An arginine on a loop, flanked by a glycine and close to several acidic side chains, marks this site on an antibiotic biosynthesis monooxygenase from Acetobacteraceae. The binder is an antibody Fv. All structures and binding effects here are model predictions, and experiments might show something different.

Target sequence: MFTIVRKFRLTRGAAEEVARRVQEGFVPLLRELPGFRGYYLFDGGPDVLVSIRIFDTADEALASNETAANWIRDNILEFVKGMPEVMAGDVLVTASSLP

Starting binder: VH: EVQLVQSGAEVKKPGASVKVSCKASGYKSTNTYTYWVRQAPGQGLEWIGEIYTGNGSTNFNEKFKSRATLTVDTSTSTAYLELSSLRSEDTAVYYCARGLWFKYWGQGTLVTVSS VL: DIQMTQSPSSLSASVGDRVTITCKASQNVENALAWFQQKPGKAPKGLIRSASTLLSGVPSRFSGSGSGTDFTLTISSLQPEDFATYYCQQLEGDTITFGQGTKVEIK

Structure prediction before any mutation:
């Protein structure tokens, strides 16, 4: 598995609206991508959101960057300040609680 | 439906303090700002400050920084503004607001400061 | 702090008139500019965000324009319910500031 992490700085007060748009518009697109395993968007503090995308393979994760870039441009770019910080790499350890 | 409901009108003497509450209902997000704005009679809107509910971080209009305290109680979805060392020029309607671009406003709380 | 100066402070107009209100920022606020309407005894109501984006439920006769330091609110055909005070607001800086307001009165 491979993960991509992005840290977004946002205009004042935009985190709620960005999160809502991601849930309603971006998550459905991710679910259609090959190798998609999981997505998390979490509160990184005032006006900061951090996204985590997880895929079966590095190639599938990196291919998702175009979908993400297009969606961001069309839906939330007005709220994004500066360049996102990006980290990406192989998942070395996994663990989860089963429902 | 989102609603912000503020505490009732208050009459105070100079030098006292006042604490205004703002309870949110129908509003799910806890990781946002509560903003505080006041309006003196016949005057414009004046931003007092803001508090981020996620971690309690605050920013203030410098005019109020030494006298204003902002707090949140996430268990009751209630934000508070406390303004100390009241003066007659603090007589105003005090509003809370929440949401992107101040989408939701409380009904206002009249605070009258008179001797 | 970023100062916001509105012009005019008040104006008189008739139903059907085109009304233009301007707002000038002391520093570049990019598009972090909102417009509000306020009627006596009521909380302000948002009209425009991001300088030009009309909020949901706001009539299309309202429009906003500008970026940077010079901004305009336009009401294309004034209606009886539009007699109110209008405020601009900047959200670019660490602090939030409002213009002093523009009162639109019936002629």
């Amino acid at each position: 598995m491979f993960t991509i992490v992005r840290k977004f700085r946002l205009t004042r007060g935009a985190a709620e609206e960005v999160a809502r748009r991601v849930q309603e518009g971006f998550v459905p697109l991710l679910r259609e991508l090959p190798g998609f395993r999981g997505y998390y968007l979490f509160d990184g503090g005032p006006d900061v959101l951090v996204s985590i995308r997880i895929f079966d393979t590095a190639d599938e994760a990196l291919a998702s960057n175009e979908t993400a870039a297009n969606w961001i441009r069309d839906n939330i770019l007005e709220f994004v300040k500066g360049m996102p910080e990006v980290m990406a790499g192989d998942v070395l350890v996994t663990a989860s609680s089963l429902p | 439906e989102v609603q912000l409901v503020q505490s009732g009108a208050e009459v105070k003497k100079p030098g006292a303090s006042v604490k205004v509450s703002c309870k949110a209902s129908g509003y799910k997000s806890t990781n946002t700002y509560t903003y505080w704005v006041r309006q003196a009679p016949g005057q414009g809107l004046e931003w007092i400050g803001e508090i981020y509910t996620g971690n309690g971080s605050t920013n203030f209009n410098e005019k109020f920084k030494s006298r204003a305290t902002l707090t949140v109680d996430t268990s009751t979805s209630t934000a508070y503004l406390e303004l100390s060392s009241l003066r007659s020029e603090d007589t105003a309607v005090y509003y809370c607001a929440r949401g992107l671009w101040f989408k939701y406003w409380g009904q206002g709380t009249l605070v009258t400061v008179s001797s | 702090d970023i100062q916001m100066t509105q012009s005019p402070s008040s104006l008189s107009a008739s139903v059907g008139d085109r009304v233009t209100i301007t707002c000038k920022a002391s520093q570049n606020v990019e598009n972090a500019l909102a417009w509000f309407q306020q009627k006596p005894g009521k909380a302000p109501k948002g009209l425009i965000r991001s300088a030009s984006t009309l909020l949901s439920g706001v009539p299309s006769r309202f429009s906003g324009s500008g970026s940077g330091t010079d901004f305009t609110l336009t009401i294309s055909s004034l209606q009886p319910e539009d007699f109110a005070t209008y405020y601009c607001q900047q959200l670019e800086g660490d602090t939030i500031t409002f213009g002093q307001g523009t009162k639109v009165e019936i002629k």

Numbering runs sequentially along each chain. Binder residues are marked VH or VL, and unmarked residues, such as that arginine, Arg12, belong to the target. Each mutant is made from the template, the best design so far, and compared with it.

## VH 52 and 100

What happens with glutamine in place of VH Tyr52 and tryptophan in place of VH Leu100? The tyrosine hydrogen-bonds to Asp43 and lies against Gly45 and Pro46, while the leucine meets Gly13, Ala14, Glu17 and Phe79.

The mutant is predicted to bind far worse. It has no reliable modelled position on the target, so contacts cannot explain the result. Tryptophan may be too bulky here, but either substitution could be responsible.

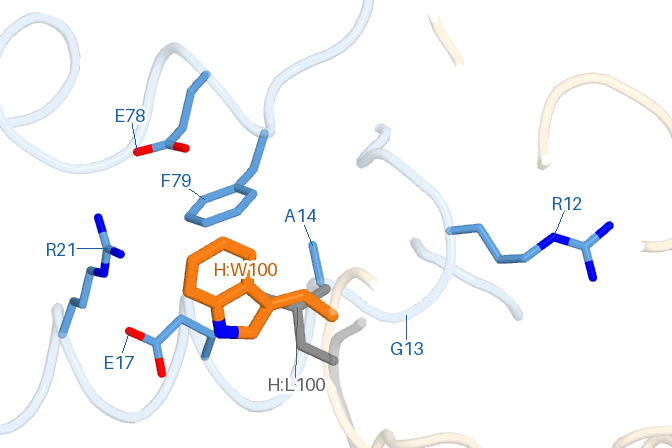
Tryptophan (orange, new) in place of VH Leu100 (gray, old), with target residues in blue, including Gly13, Ala14, Glu17 and Phe79. Dashes in these pictures mark polar contacts in a single prediction; the description keeps to bonds found in a majority of the models.

## VH 50 and 59

How does the design respond to tyrosine in place of VH Glu50 and phenylalanine in place of VH Asn59? The glutamate forms a salt bridge with Arg12, and the asparagine has no lasting target contact.

The modelled interaction gets weaker. VH Tyr50 rests against Arg12 but cannot balance its charge, and VH Phe59 finds no partner. Although VH Arg98 gains a salt bridge to Glu16, the VL Asp94 backbone lets go of Arg12. Poorer anchoring of the arginine is a likely cause.

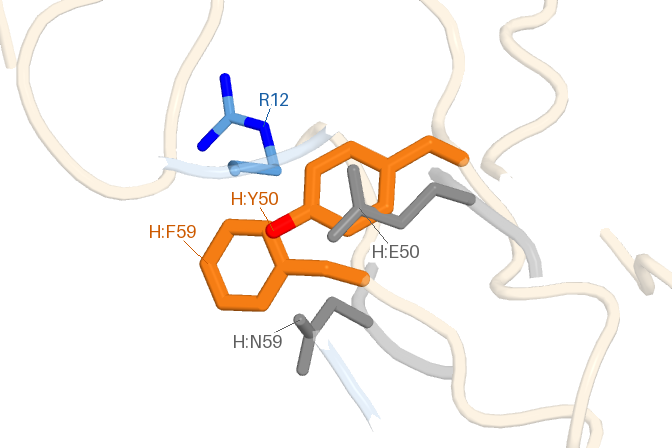
Tyrosine in place of VH Glu50 and phenylalanine in place of VH Asn59, shown with Arg12.

## VH 32 and 52

What about valine in place of VH Thr32, which hydrogen-bonds to Glu16, and serine in place of VH Tyr52, which covers Asp43, Gly45 and Pro46?

The predicted effect is strongly negative, and the binding arrangement becomes too uncertain to read. Valine lacks threonine's hydroxyl and serine lacks tyrosine's ring, so two separate holds may fail together.

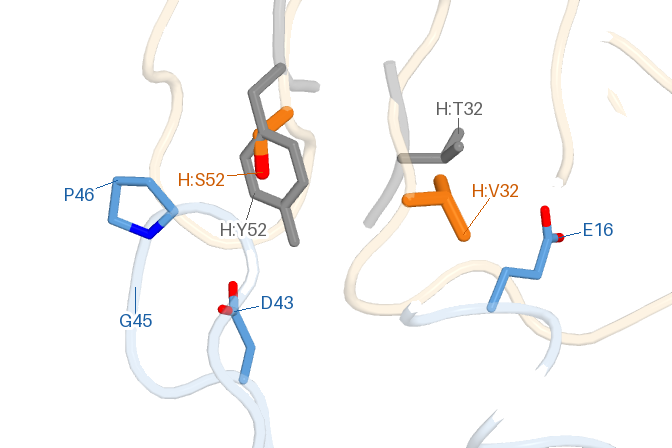
Serine in place of VH Tyr52 and valine in place of VH Thr32, near Glu16, Asp43, Gly45 and Pro46.

## VH 31 and 101

What comes of isoleucine in place of VH Asn31 and glycine in place of VH Trp101? The asparagine sits against Asp43, and the tryptophan only grazes Phe79.

This mutant outperforms the template in silico, and both substitutions are carried forward. VH Ile31 reaches Ala15 and Glu16 as well as Asp43, plausibly burying more nonpolar surface beside the helix. VH Gly101 makes no lasting contact, and VH Leu100 loses Gly13, but VL Arg49 now settles against Phe79, perhaps using the freed space. The benefit cannot be assigned to either substitution alone.

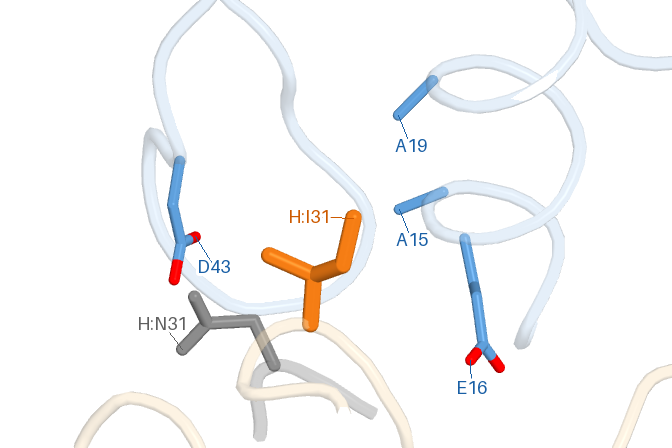
Isoleucine in place of VH Asn31, beside Ala15, Glu16, Ala19 and Asp43.

## VH 33 and 35

What follows from phenylalanine in place of both VH Tyr33 and VH Tyr35? The first lies against Gly13 and Asp47 and hydrogen-bonds to the latter. The second just brushes Arg12 and Gly13.

The modelled interaction gets much weaker. Both rings touch the target, VH Phe33 at Gly13, Pro46 and Asp47, and VH Phe35 at Arg12. However, the hydrogen bond to Asp47 is gone, as is one from the VL Leu91 backbone to Arg12. This suggests that at least one hydroxyl does work that a bare ring cannot.

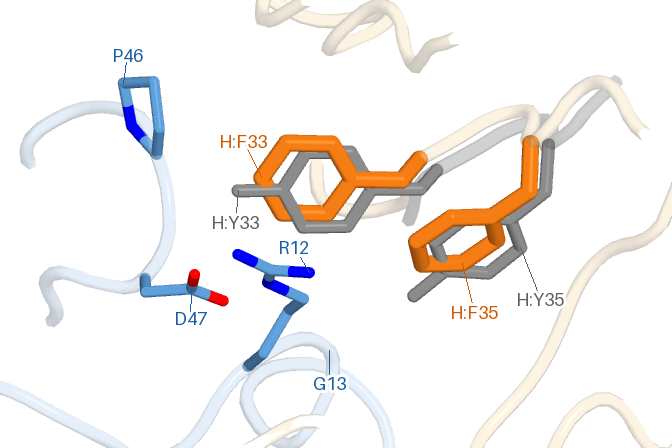
Phenylalanine in place of VH Tyr33 and VH Tyr35, with Arg12, Gly13, Pro46 and Asp47.

## VH 31 and 100

How does the binder fare with leucine in place of VH Ile31 and proline in place of VH Leu100? The isoleucine touches Ala15, Glu16 and Asp43, and the original leucine touches Ala14, Glu17 and Phe79.

It is predicted to bind worse. VH Leu31 keeps the same neighbours, but VH Pro100 falls out of contact and VH Thr32 loses its bond to Glu16. Short, rigid proline is the likelier culprit, since it leaves a partly hydrophobic patch uncovered.

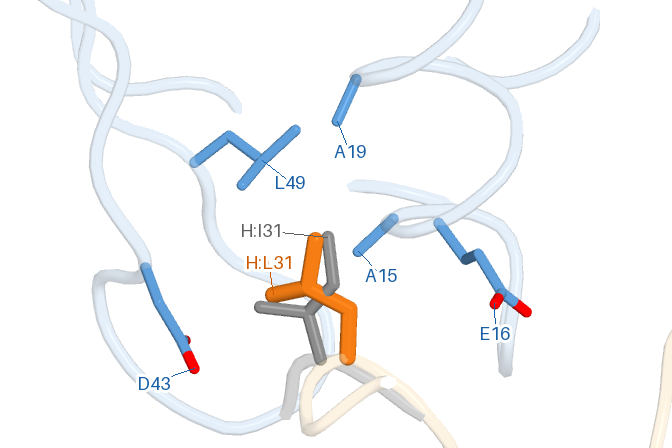
Leucine in place of VH Ile31, near Ala15, Glu16, Ala19, Asp43 and Leu49.

## VH 52 and VL 93

What if the mutant has glutamine in place of VH Tyr52 and tyrosine in place of VL Gly93? The original tyrosine spans Asp43, Gly45 and Pro46, and the glycine's backbone hydrogen-bonds to Arg12.

The predicted effect is negative. VH Gln52 still bonds to Asp43 but gives up the contact with Gly45 and Pro46. VL Tyr93 keeps the backbone bond, although that of VL Leu91 is lost. A polar group alone seems a poor substitute for a ring lying flat against this loop.

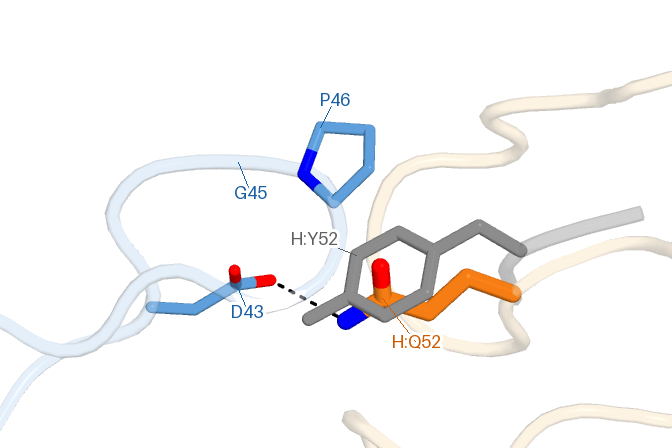
Glutamine in place of VH Tyr52, next to Asp43, Gly45 and Pro46.

## VH 35 and 52

What is the result of leucine in place of VH Tyr35, at the edge of Arg12 and Gly13, and phenylalanine in place of VH Tyr52, the partner of Asp43, Gly45 and Pro46?

The mutant underperforms badly in silico. VH Phe52 retains Gly45 and Pro46 but loses Asp43, and VH Leu35 does not reach the target. Arg12 also parts from VL Leu91, VL Asp94 and VL Ile96. VH Tyr35 may therefore help shape the arginine's pocket despite its own faint contact.

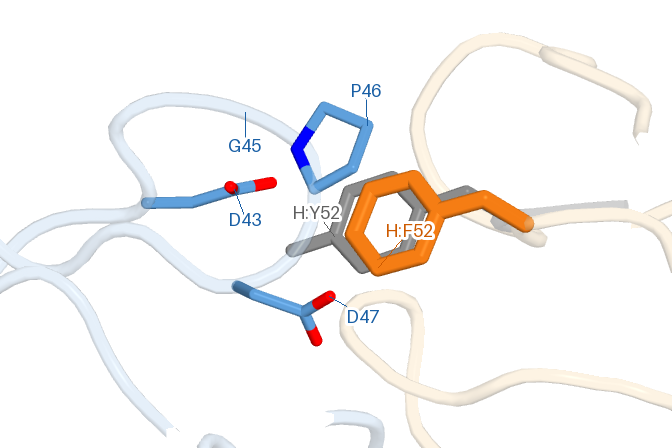
Phenylalanine in place of VH Tyr52, with Asp43, Gly45, Pro46 and Asp47.

## VH 31 and 35

How does phenylalanine do in place of both VH Ile31 and VH Tyr35? The isoleucine rests against Ala15, Glu16 and Asp43, while the tyrosine skims Arg12 and Gly13.

Here the modelled interaction gets weaker. VH Phe31 keeps its predecessor's contacts and adds Ala19, while VH Phe35 remains in faint contact with Arg12. The contacts do not explain the decline, though the missing hydroxyl at VH 35 may contribute.

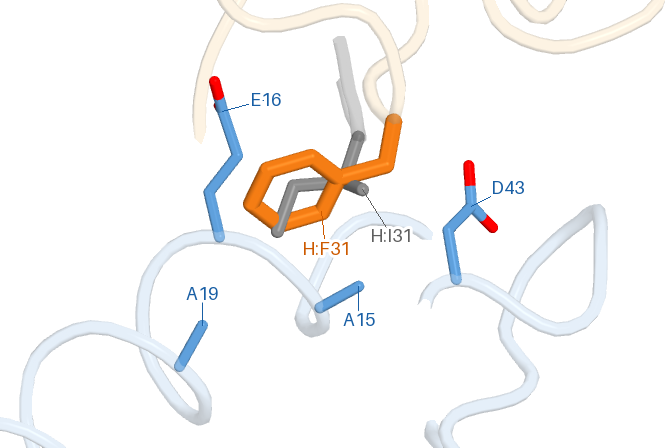
Phenylalanine in place of VH Ile31, beside Ala15, Glu16, Ala19 and Asp43.

## VH 33 and 57

What happens with glutamine in place of VH Tyr33, which engages Gly13 and Asp47, and phenylalanine in place of VH Ser57, which lightly touches Pro46?

This design is predicted to bind worse. VH Gln33 makes only glancing contacts and no bond to Asp47. VH Phe57 leans on Pro46, but VH Tyr52 loses Asp43 and Gly45. The new ring may crowd that tyrosine, and flexible glutamine probably fills its space poorly.

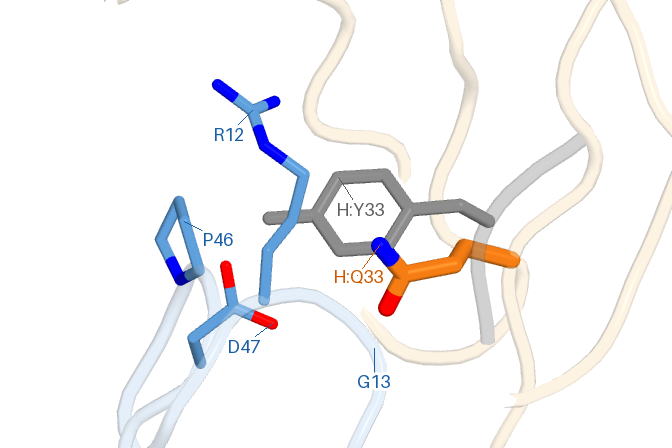
Glutamine in place of VH Tyr33, near Arg12, Gly13, Pro46 and Asp47.

## VH 33 and 55

What about leucine in place of VH Tyr33 and tryptophan in place of VH Asn55? The tyrosine meets Gly13 and bonds to Asp47, and the asparagine grazes Gly45 and Pro46.

The pair underperforms in silico. VH Trp55 hydrogen-bonds to Asp43 and covers Gly44 and Gly45, and VH Arg98 gains a salt bridge to Glu16. VH Leu33, however, holds only Gly13. Losing Asp47 may cost more than these additions return.

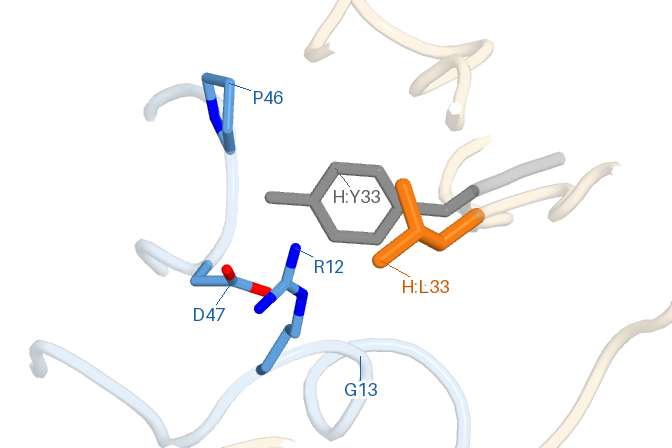
Leucine in place of VH Tyr33, with Arg12, Gly13, Pro46 and Asp47.

## VL 50 and 93

What is the effect of arginine in place of VL Ser50, which just reaches Glu78, and aspartate in place of VL Gly93, whose backbone bonds to Arg12?

The predicted effect is negative. VL Arg50 forms a salt bridge with Glu78 and bonds to its backbone, and VL Asp93 keeps the link to Arg12. Yet VL Leu91 loses its bond to Arg12, and VL Glu92 its salt bridge to Lys81. As with tyrosine earlier, a side chain at VL 93 may distort CDR-L3.

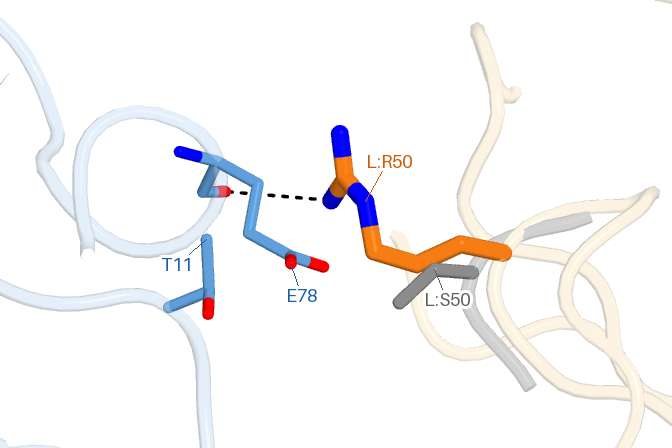
Arginine in place of VL Ser50, shown with Thr11 and Glu78.

## VH 35 and VL 96

What comes of glutamate in place of VH Tyr35, which brushes Arg12 and Gly13, and tyrosine in place of VL Ile96, which lies against Arg12?

The mutant is predicted to bind much worse. VH Glu35 forms no salt bridge or other lasting target contact. VL Tyr96 hydrogen-bonds to Arg12, but the backbone bonds from VL Leu91 and VL Gly93 disappear, along with the salt bridge to Lys81. Rebuilding the pocket apparently disturbs the fit of CDR-L3.

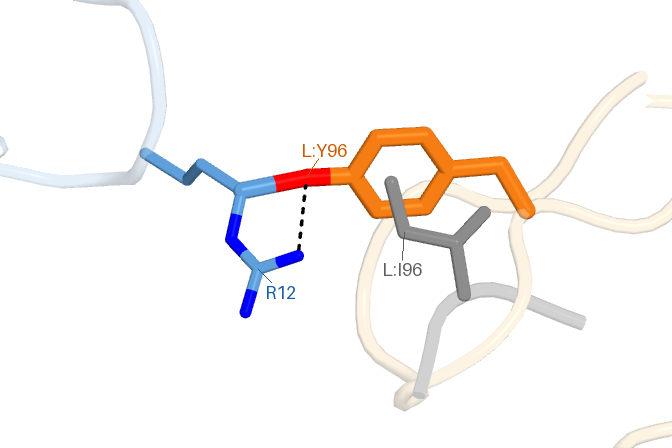
Tyrosine in place of VL Ile96, beside Arg12.

## VH 35 and VL 49

What follows from serine in place of VH Tyr35 and isoleucine in place of VL Arg49? The tyrosine borders Arg12 and Gly13. The framework arginine pairs with Glu78 and touches Phe79, but sits near the like-charged Arg21.

The modelled interaction gets far weaker. VH Ser35 is out of reach, VL Ile49 only skims Phe79, and VL Leu91 again releases Arg12. Any relief of repulsion from Arg21 seems outweighed by the lost salt bridge, the missing tyrosine, or both.

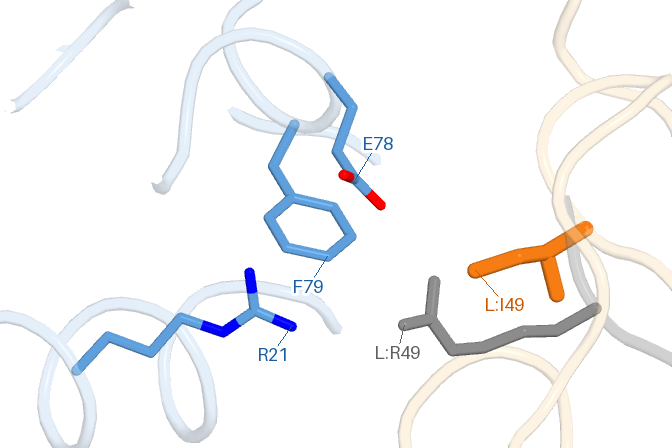
Isoleucine in place of VL Arg49, near Arg21, Glu78 and Phe79.

## VH 54 and 55

How does the design respond to serine in place of VH Gly54 and threonine in place of VH Asn55? The glycine grazes Asp43, and the asparagine grazes Gly45 and Pro46.

It is predicted to bind better, and both substitutions join the template. VH Ser54 hydrogen-bonds to Asp43, taking over from VH Tyr52, which stays against Gly45 and Pro46. VH Thr55 keeps the same light contacts. A short hydroxyl side chain may be better placed for this carboxylate, though serine is not tested alone.

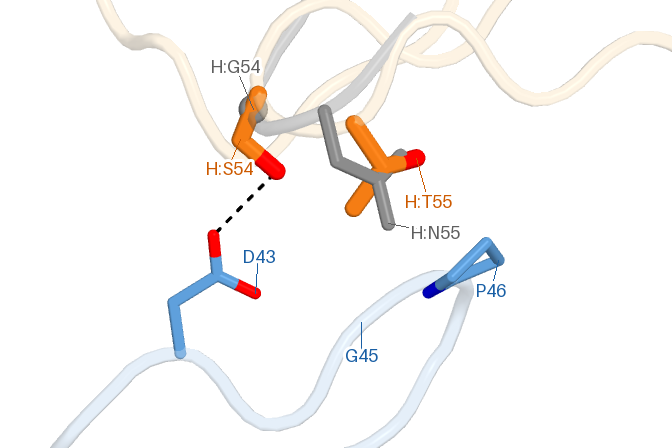
Threonine in place of VH Asn55 and serine in place of VH Gly54, with Asp43, Gly45 and Pro46.

## VH 33 and VL 53

What if there is aspartate in place of VH Tyr33, the partner of Gly13 and Asp47, and serine in place of VL Thr53, which has no lasting target contact?

The mutant underperforms by a wide margin in silico. VH Asp33 puts a negative charge beside Asp47, while VL Ser53 merely brushes Glu78. VH Tyr27 and VH Tyr52 regain hydrogen bonds to Glu16 and Asp43 respectively, but repulsion and the lost ring probably dominate.

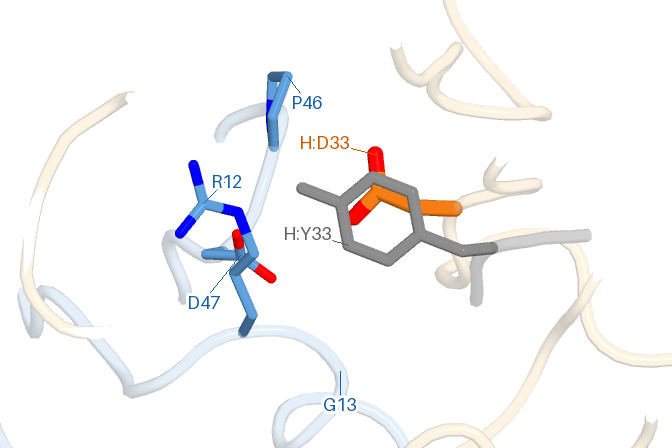
Aspartate in place of VH Tyr33, near Arg12, Gly13, Pro46 and Asp47.

## Which design comes out best?

The best design has isoleucine in place of VH Asn31, serine in place of VH Gly54, threonine in place of VH Asn55 and glycine in place of VH Trp101. It is predicted to bind far better than the starting antibody, with a confidently modelled interface.

Final binder: VH: EVQLVQSGAEVKKPGASVKVSCKASGYKSTITYTYWVRQAPGQGLEWIGEIYTSTGSTNFNEKFKSRATLTVDTSTSTAYLELSSLRSEDTAVYYCARGLGFKYWGQGTLVTVSS VL: DIQMTQSPSSLSASVGDRVTITCKASQNVENALAWFQQKPGKAPKGLIRSASTLLSGVPSRFSGSGSGTDFTLTISSLQPEDFATYYCQQLEGDTITFGQGTKVEIK

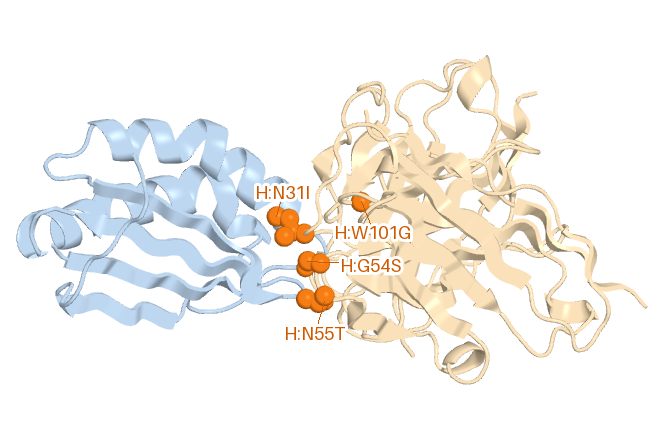
The whole final complex, with the target in pale blue, the binder in pale orange and side chains that differ from the start as orange spheres.

## What does this target want from a binder?

The predictions favor enclosing Arg12, with an acid at VH 50, isoleucine at VL 96 and backbone hydrogen bonds from VL 91, 93 and 94. They also favor keeping glycine at VL 93 and tyrosine at VH 35, where even a faint contact appears to matter.

The target's acidic residues suit hydroxyl donors: VH Thr32 for Glu16, VH Ser54 for Asp43 and VH Tyr33 for Asp47. An aromatic ring at VH 52 covers Gly45 and Pro46. Medium-sized aliphatic side chains fit beside the helix, with VH Ile31 at Ala15 and VH Leu100 at Ala14 and Phe79. VL Arg49 and VL Glu92 supply opposite charges for Glu78 and Lys81.

Because the substitutions come in pairs, each preference is an inference. Still, the predictions argue against an acid facing Asp47, tryptophan or proline at VH 100, replacing the tyrosines at VH 33, 35 and 52, and adding contacts at the expense of the hold on Arg12.